The target was the small subunit of glycerol dehydratase reactivation factor.

Target sequence: MSGCRGEIEADDEIPRIFIRCLSDDIPELVQYIEHGIEEEGVSWVVQHGYDGDGVAVAHEASYDSSLKIGVSVHDSRVVIHHKQLPSDDPLFDIDQTSPETARKLGSNSARLAKKTPLKPIG

Starting minibinder sequence: MKKYPFFVYIVLEGEEGNKVISAKTEKELRKIFVDWLNDLGEDVPESLVDVKFEDLKEHLGGYDVEVHKTQIEPDMISFNIELKKKEQ

In silico complex, binder last:
Amino acid sequence: MSGCRGEIEADDEIPRIFIRCLSDDIPELVQYIEHGIEEEGVSWVVQHGYDGDGVAVAHEASYDSSLKIGVSVHDSRVVIHHKQLPSDDPLFDIDQTSPETARKLGSNSARLAKKTPLKPIG
Amino acid sequence: MKKYPFFVYIVLEGEEGNKVISAKTEKELRKIFVDWLNDLGEDVPESLVDVKFEDLKEHLGGYDVEVHKTQIEPDMISFNIELKKKEQ
Repeated sequence: MSGCRGEIEADDEIPRIFIRCLSDDIPELVQYIEHGIEEEGVSWVVQHGYDGDGVAVAHEASYDSSLKIGVSVHDSRVVIHHKQLPSDDPLFDIDQTSPETARKLGSNSARLAKKTPLKPIG
Repeated sequence: MKKYPFFVYIVLEGEEGNKVISAKTEKELRKIFVDWLNDLGEDVPESLVDVKFEDLKEHLGGYDVEVHKTQIEPDMISFNIELKKKEQ
């Protein structure tokens, strides 16, 4: 198992993609993102209780991630961001995301972490 | 419409040479790529801006080059470029 939900140990050195939910609970859609990341063999953590702009939340998450990748989820909107991208132009910003698309977005976030080619999502 | 629809992820000699770049056009992306390499001290010719990423292997002789081009969405193109310096 390469991911977790909630708290991670203060001395946790495992490189992780950060998924931050703009809600008090974890939306059902997140499990499909997790499956996509897991299929690629990359670790992640799911956090919740964030507010504000999903693009900004994802970008801030990318700064907290040693893999430089942050994801935000708000209802059916999924944003994937990278520390090195301009703050207003995330890699992906998809609304009304289906389970199938969410899985592909998870896979692509992991592929970016592994430095492998991204795959089509449409 | 994505604001910067051309994206490249570059790997140069491991993780310290990694860079993610986006741009409004492919040529602008190539210019940023060439400038970045020269800022790192790789001393590549400015004429590489006129070379498609797909053709880099034939114009960048000191490196083993892999390039992958992917149409991610109707309006987004992604390049993955791996550069490994050749040993003497």

All structures and binding effects here were computed rather than measured, and they may be mistaken.

## Variant 1: N18→S and N80→L

The N18→S, N80→L variant's predicted affinity for the target decreased sharply. In the starting design, the first incumbent, loop residue N18 lay against target K115, and N80 on strand 4 rested on target P117. The variant could not be placed reliably on the target, so there were no new contacts to explain the loss. Neither mutation was kept.

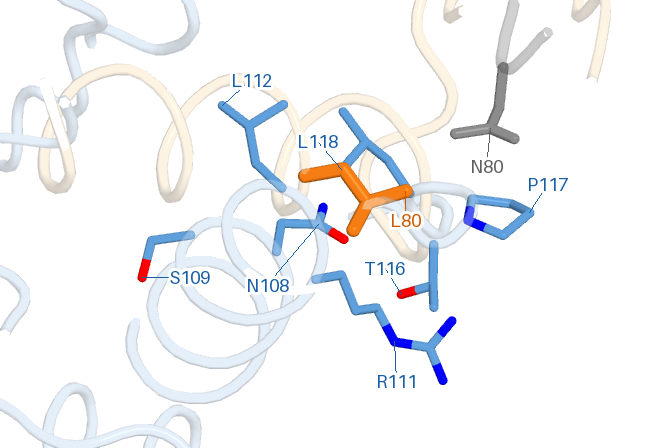
N80→L, with the variant overlaid on the incumbent's bound position, showing the old side chain in gray, the new in orange and target residues, including L112, T116, P117 and L118, in blue. In every panel, a dashed line is a polar contact in that particular model; the text follows the consensus of the predictions, so the two can differ.

## Variant 2: N18→S

Alone, N18→S left predicted affinity about as it was. Serine, smaller but still polar, lay against target K115 as asparagine had, which pointed toward N80→L as the source of the previous loss. The starting design remained the incumbent.

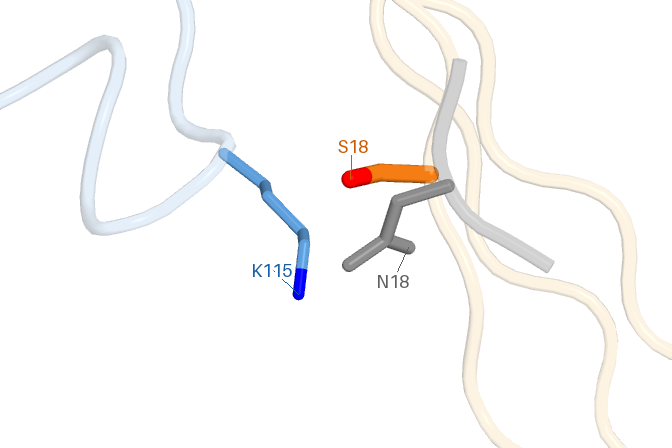
N18→S beside target K115.

## Variant 3: V11→E

Under V11→E, the modelled affinity hardly moved. Valine on strand 1 had packed against target K115, whereas glutamate only grazed it, and binder M76 gained contact with target F92. Placing an acid near a lysine did not produce a salt bridge here, and the mutation was dropped.

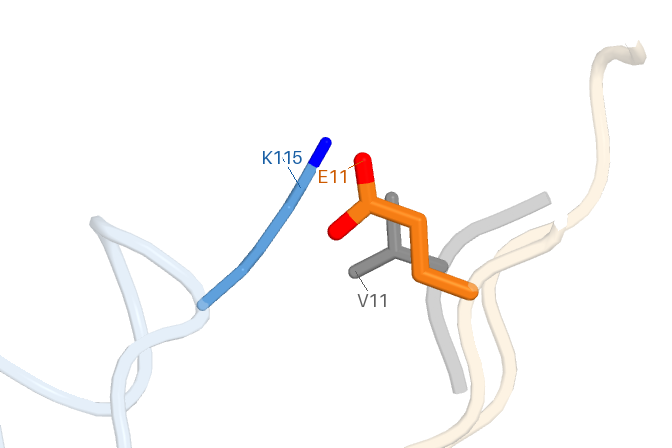
V11→E next to target K115.

## Variant 4: K3→F, F7→Y and H68→N

For the K3→F, F7→Y, H68→N variant, the interface was predicted to bind far worse. F7 on strand 1 had nestled among target L85, L91, L112 and L118. Tyrosine kept only L91 from this group and hydrogen-bonded to the backbone of target P90. Loop position 3 lost its salt bridge to target D88, while position 68 still touched target P117.

A hydroxyl may have suited the leucine patch poorly, but its effect could not be separated from the other changes. The incumbent stayed.

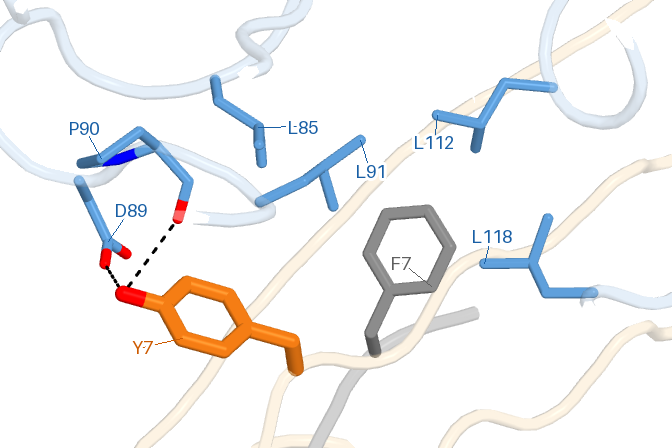
F7→Y among target L85, P90, L91, L112 and L118.

## Variant 5: K2→Y

The K2→Y variant's computed affinity was roughly maintained. The loop lysine had formed a salt bridge with target D89 and a hydrogen bond to the backbone of target P90. Tyrosine merely brushed target L91, F92, I94 and I121, suggesting that those polar contacts were dispensable or offset elsewhere. The mutation was not retained.

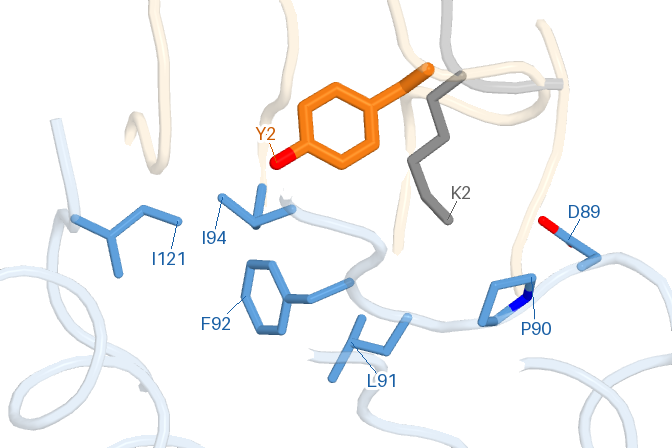
K2→Y with target D89, P90, L91, F92, I94 and I121.

## Variant 6: Y9→N

Y9→N improved predicted affinity for the target. Tyrosine on strand 1 had leaned on target L112 and K115, and asparagine kept only L112. Losing a contact did not explain the gain, although a smaller polar side chain may have fitted more easily beside the lysine. This variant became the incumbent.

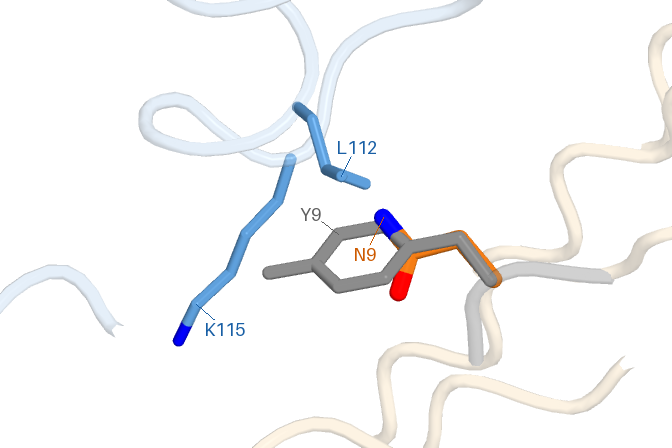
Y9→N beside target L112 and K115.

## Variant 7: G17→D and E87→L

Under G17→D and E87→L, the binder's expected affinity moved upward. Loop residue G17 had made no lasting contact, but aspartate supplied a negative charge that formed a salt bridge with target K68. Position 87 had no stable partner before or after. The bridge was therefore the likelier cause, though it was not tested alone, and both mutations were carried forward.

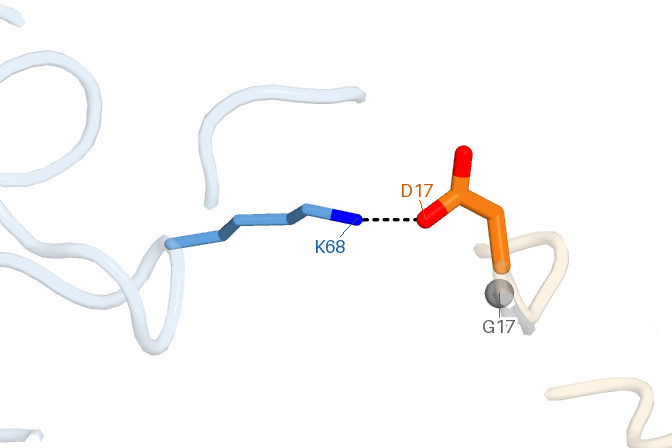
G17→D with target K68.

## Variant 8: V20→M and E73→I

With V20→M and E73→I, the modelled interface bound worse. Valine on strand 2 had fitted against target H82, Q84 and L85. The longer methionine kept a backbone hydrogen bond to target Q84 but packed against target H82 and L112. On strand 3, isoleucine exchanged glutamate's hydrogen bonds to the backbone of target I121 and G122 for nonpolar contact with target F92 and I121. Either change could have been costly, and neither was kept.

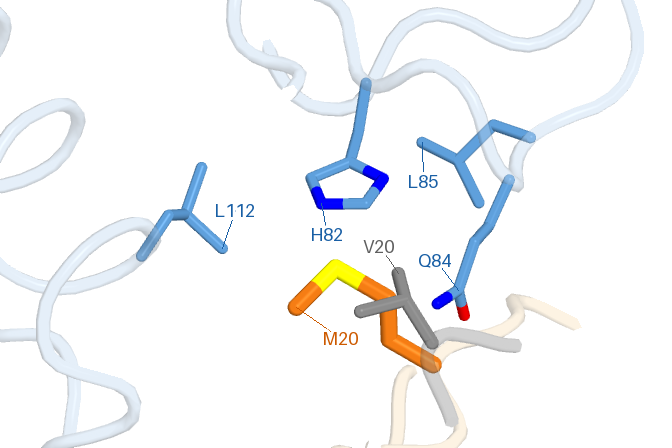
V20→M among target H82, Q84, L85 and L112.

## Variant 9: N9→W and V20→S

The N9→W, V20→S variant's predicted affinity decreased steeply. Tryptophan touched target K115 instead of L112. Serine hydrogen-bonded to target Q84 but gave up valine's packing against target H82, Q84 and L85, and binder F7 lost target L118. Too much bulk at position 9, too little nonpolar surface at 20, or both could have been responsible. The incumbent was unchanged.

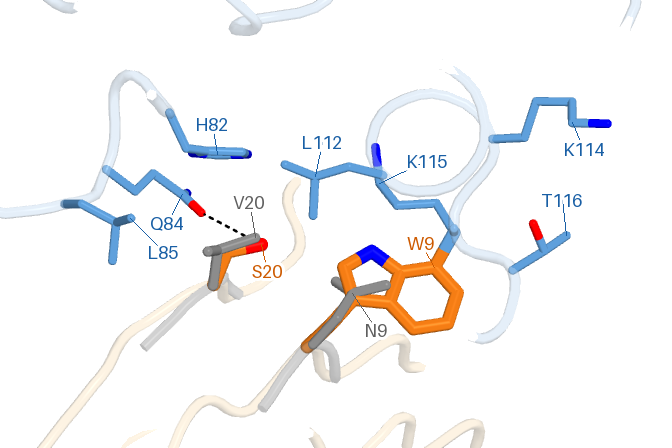
V20→S and N9→W with target H82, Q84, L85, L112 and K115.

## Variant 10: K2→R, N18→S and I21→A

Together, K2→R, N18→S and I21→A improved computed affinity. Arginine hydrogen-bonded to the backbone of target L91, replacing lysine's links to target D89 and P90. Position 18 kept its contacts, and position 21 still only skimmed target L85.

Elsewhere, binder S22 gained a hydrogen bond to target D89 and the backbone of binder I72 paired with that of target I121, while binder Y4 and N9 lost contacts. The gain may have reflected this wider resettling and could not be assigned to one mutation. All three entered the new incumbent.

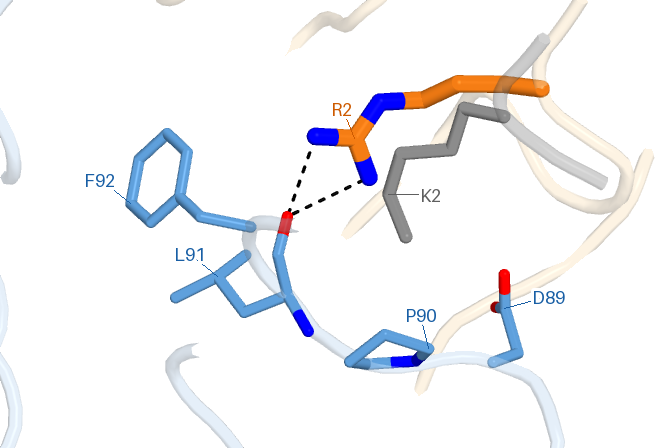
K2→R beside target D89, P90, L91 and F92.

## Variant 11: K3→I, M76→F and S78→D

Under K3→I, M76→F and S78→D, predicted affinity moved far downward. On strand 4, where the old side chains had made only glancing contact, F76 packed against target L91 and F92, and D78 hydrogen-bonded to the backbone of target L118. However, position 3 lost its salt bridge to target D88, and binder F7 lost target L112 and L118. These losses apparently outweighed the additions, and the incumbent stood.

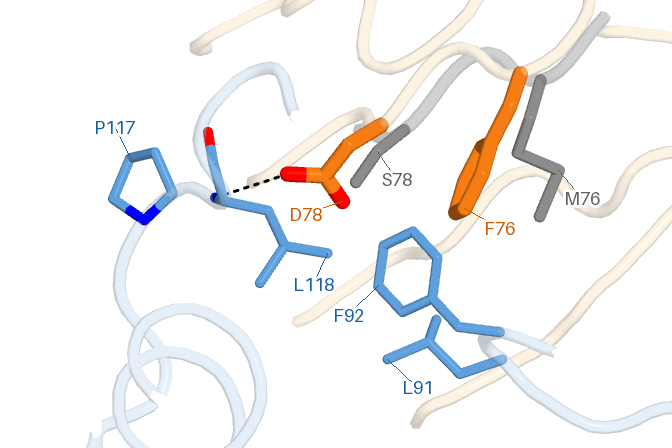
M76→F and S78→D with target L91, F92, P117 and L118.

## Variant 12: R2→K and D17→S

For the R2→K, D17→S variant, the interface was expected to bind worse. Lysine returned from the backbone of target L91 to target D89 and P90, and uncharged serine lost the salt bridge with target K68. Backbone hydrogen bonds from binder E16, S18 and I72 also disappeared. The result was consistent with a role for R2, D17 or both, and the incumbent kept them.

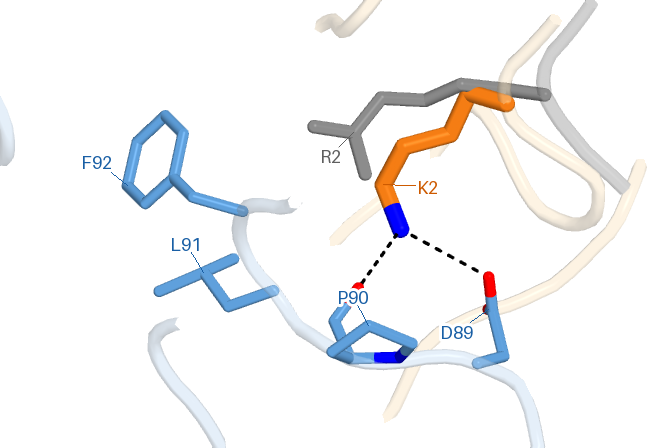
R2→K near target D89, P90, L91 and F92.

## Variant 13: N80→F

The N80→F variant's modelled affinity was essentially maintained. Asparagine had hydrogen-bonded to the backbone of target K115 and rested on target T116 and P117. Phenylalanine lost that bond but lay along the same stretch, so packing by its flat ring may have compensated. The mutation was not adopted.

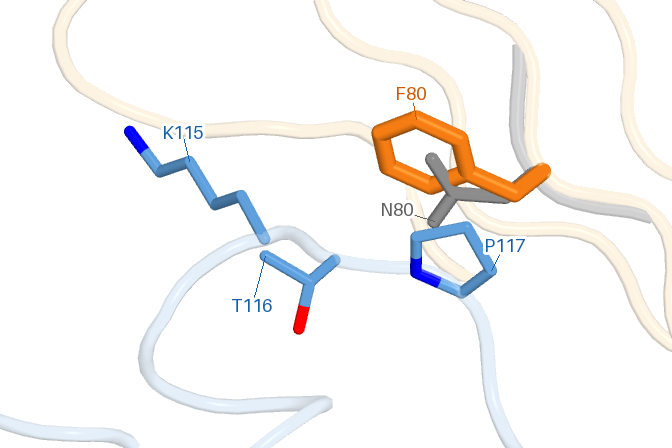
N80→F alongside target K115, T116 and P117.

## Variant 14: Y4→F, F7→Q and N80→L

Combining Y4→F, F7→Q and N80→L greatly weakened predicted affinity. In the incumbent, Y4 touched target D89, F7 occupied the target's leucine patch, and N80 held the target loop from K115 to P117. No dependable bound arrangement emerged for the variant. Polar glutamine was a plausible mismatch for the leucines, but the presence of N80→L left its share unclear. The variant was discarded.

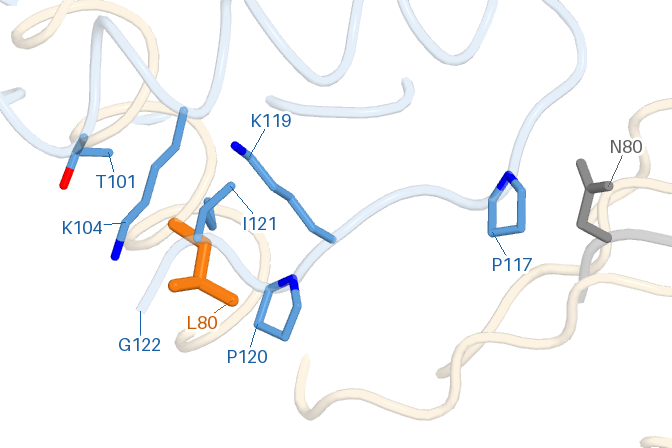
N80→L, with the variant superimposed on the incumbent's placement, near target P117, K119, P120 and I121.

## Variant 15: R2→K, V11→E and N80→L

Under R2→K, V11→E and N80→L, computed affinity fell a long way. Binder R2 had bonded to the backbone of target L91, while V11 and N80 had both engaged target K115. The variant's placement was too uncertain to show what replaced these contacts. V11→E had been neutral earlier, and suspicion again fell mainly on N80→L. The incumbent remained.

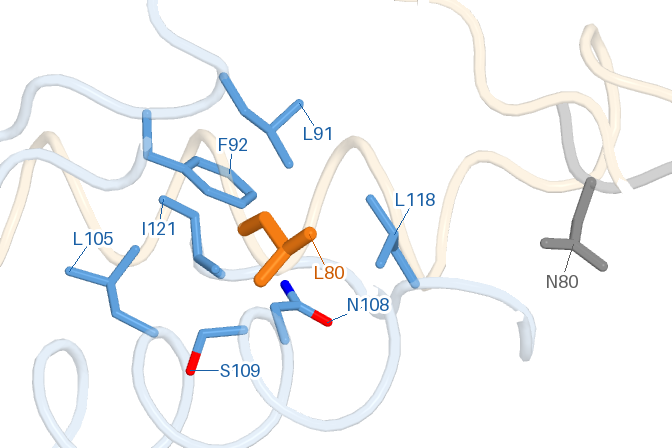
N80→L, with the variant overlaid on the bound incumbent, among target L91, F92, L118 and I121.

## Variant 16: S18→V and N80→D

For the S18→V, N80→D variant, the interface was predicted to bind worse. Valine preserved serine's contacts with target Q84 and K115. Aspartate stayed on target P117 but lost target T116, and its hydrogen bond shifted from the backbone of target K115 to that of L118. Binder E16 also lost its backbone bond to target K115. A looser hold on this loop was a possible cause, though neither mutation was isolated. Both were dropped.

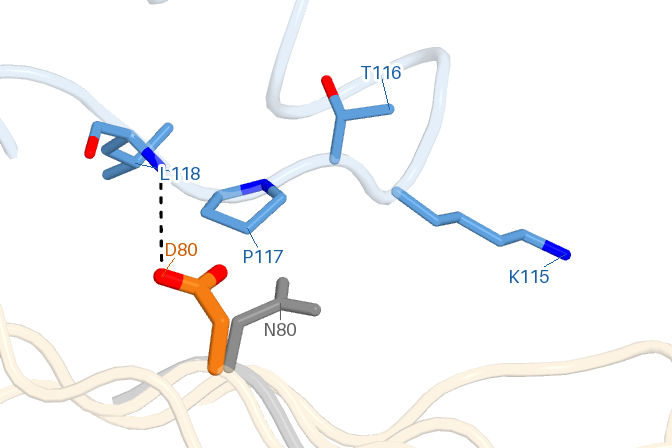
N80→D with target K115, T116, P117 and L118.

## Variant 17: S18→Q, A21→M and E73→F

The S18→Q, A21→M, E73→F variant's expected affinity stayed about level. Glutamine added a hydrogen bond to the backbone of target L112, methionine made only light contact, and phenylalanine extended from target F92 and I121 to I94 and G122. Meanwhile, binder K3 switched its salt bridge from target D88 to D89, R2 lost its bond to target L91, and F7 lost target L85. Gains and losses seemed to cancel, and the incumbent stayed.

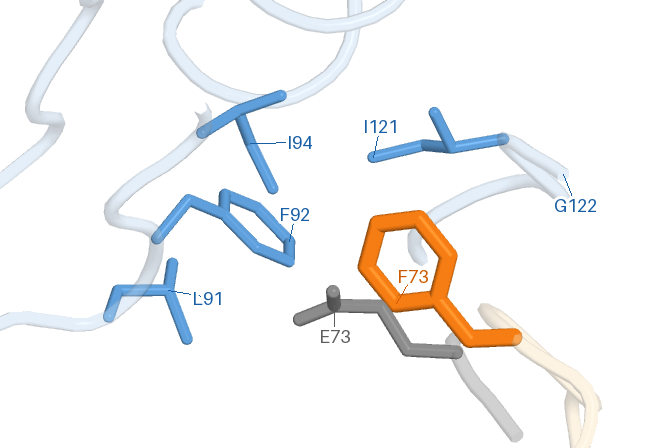
E73→F among target F92, I94, I121 and G122.

## Variant 18: H68→M and E73→W

H68→M with E73→W weakened modelled affinity. Methionine on strand 3 rested on target P117, as histidine had. Tryptophan kept target I121 and reached I94 and G122 but left F92, and binder N80 lost target T116. The large indole may have fitted awkwardly, although the contacts did not settle which mutation mattered. Neither was carried forward.

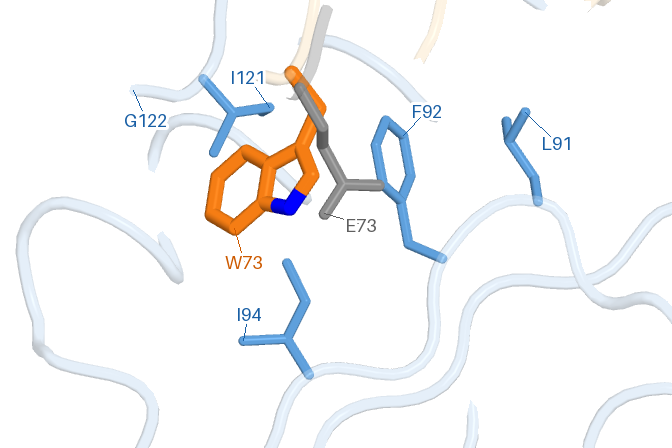
E73→W with target F92, I94, I121 and G122.

## Variant 19: N80→L

Under N80→L alone, predicted affinity moved sharply downward. Asparagine had engaged target K115, T116 and P117, but the leucine variant gave no trustworthy complex. This mutation was thus sufficient for a large loss, and it could account for the earlier losses in variants carrying it. Because phenylalanine was tolerated, neither hydrophobicity nor the missing hydrogen bond was explanation enough. Leucine's branched shape may have mattered, but no contacts confirmed this. The incumbent was retained.

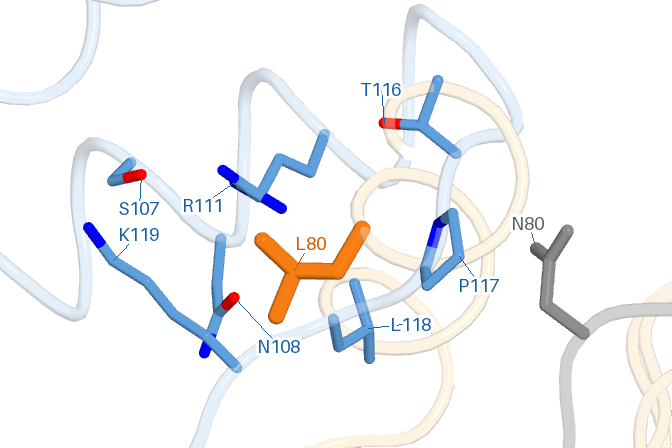
N80→L, with the variant aligned to the incumbent's bound position, near target R111, T116, P117 and L118.

## The final design

The best design was variant 10, which carried K2→R, Y9→N, G17→D, N18→S, I21→A and E87→L. Its interface was modelled with confidence, and it was predicted to bind far better than the start.

Final sequence: MRKYPFFVNIVLEGEEDSKVASAKTEKELRKIFVDWLNDLGEDVPESLVDVKFEDLKEHLGGYDVEVHKTQIEPDMISFNIELKKKLQ

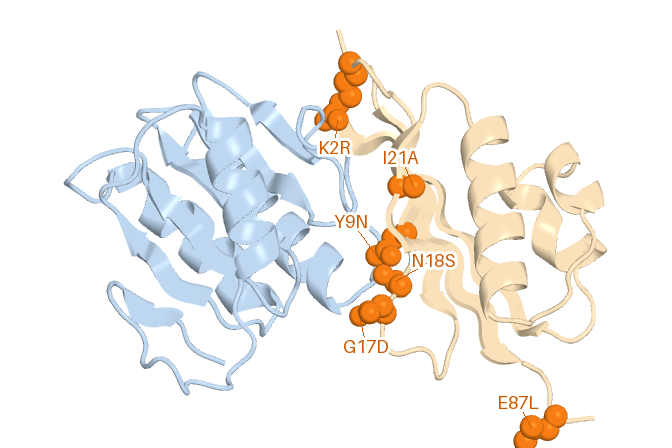
The final complex, with the target in pale blue, the binder in pale orange and side chains that differ from the start as orange spheres.

## What this target wanted from a binder

The predictions favored a nonpolar center, with binder F7 against target L85, L91, L112 and L118, and compact V20 against target H82, Q84 and L85. Every replacement of either accompanied weaker predicted binding, though always alongside other mutations. Binder I72, never varied, added packing and a backbone pairing with target I121.

Around that center, they favored polar side chains on the binder: asparagine over tyrosine at 9, an acid at 17 facing target K68, and lysine at 3 near target D88. Arginine at 2 belonged to the best combination, but only the gain at position 9 was isolated. At 80, asparagine and phenylalanine both suited the target loop from K115 to P117, while positions 11 and 18 tolerated some change.

The clearest thing to avoid was leucine at binder position 80. The predictions also disfavored combinations that removed the charge at 3 or 17, placed tryptophan at 9 or 73, or put aspartate at 80. Extra aromatic contact at 73 or 76 brought no predicted gain in variants where F7 lost part of its hold on the target's leucines.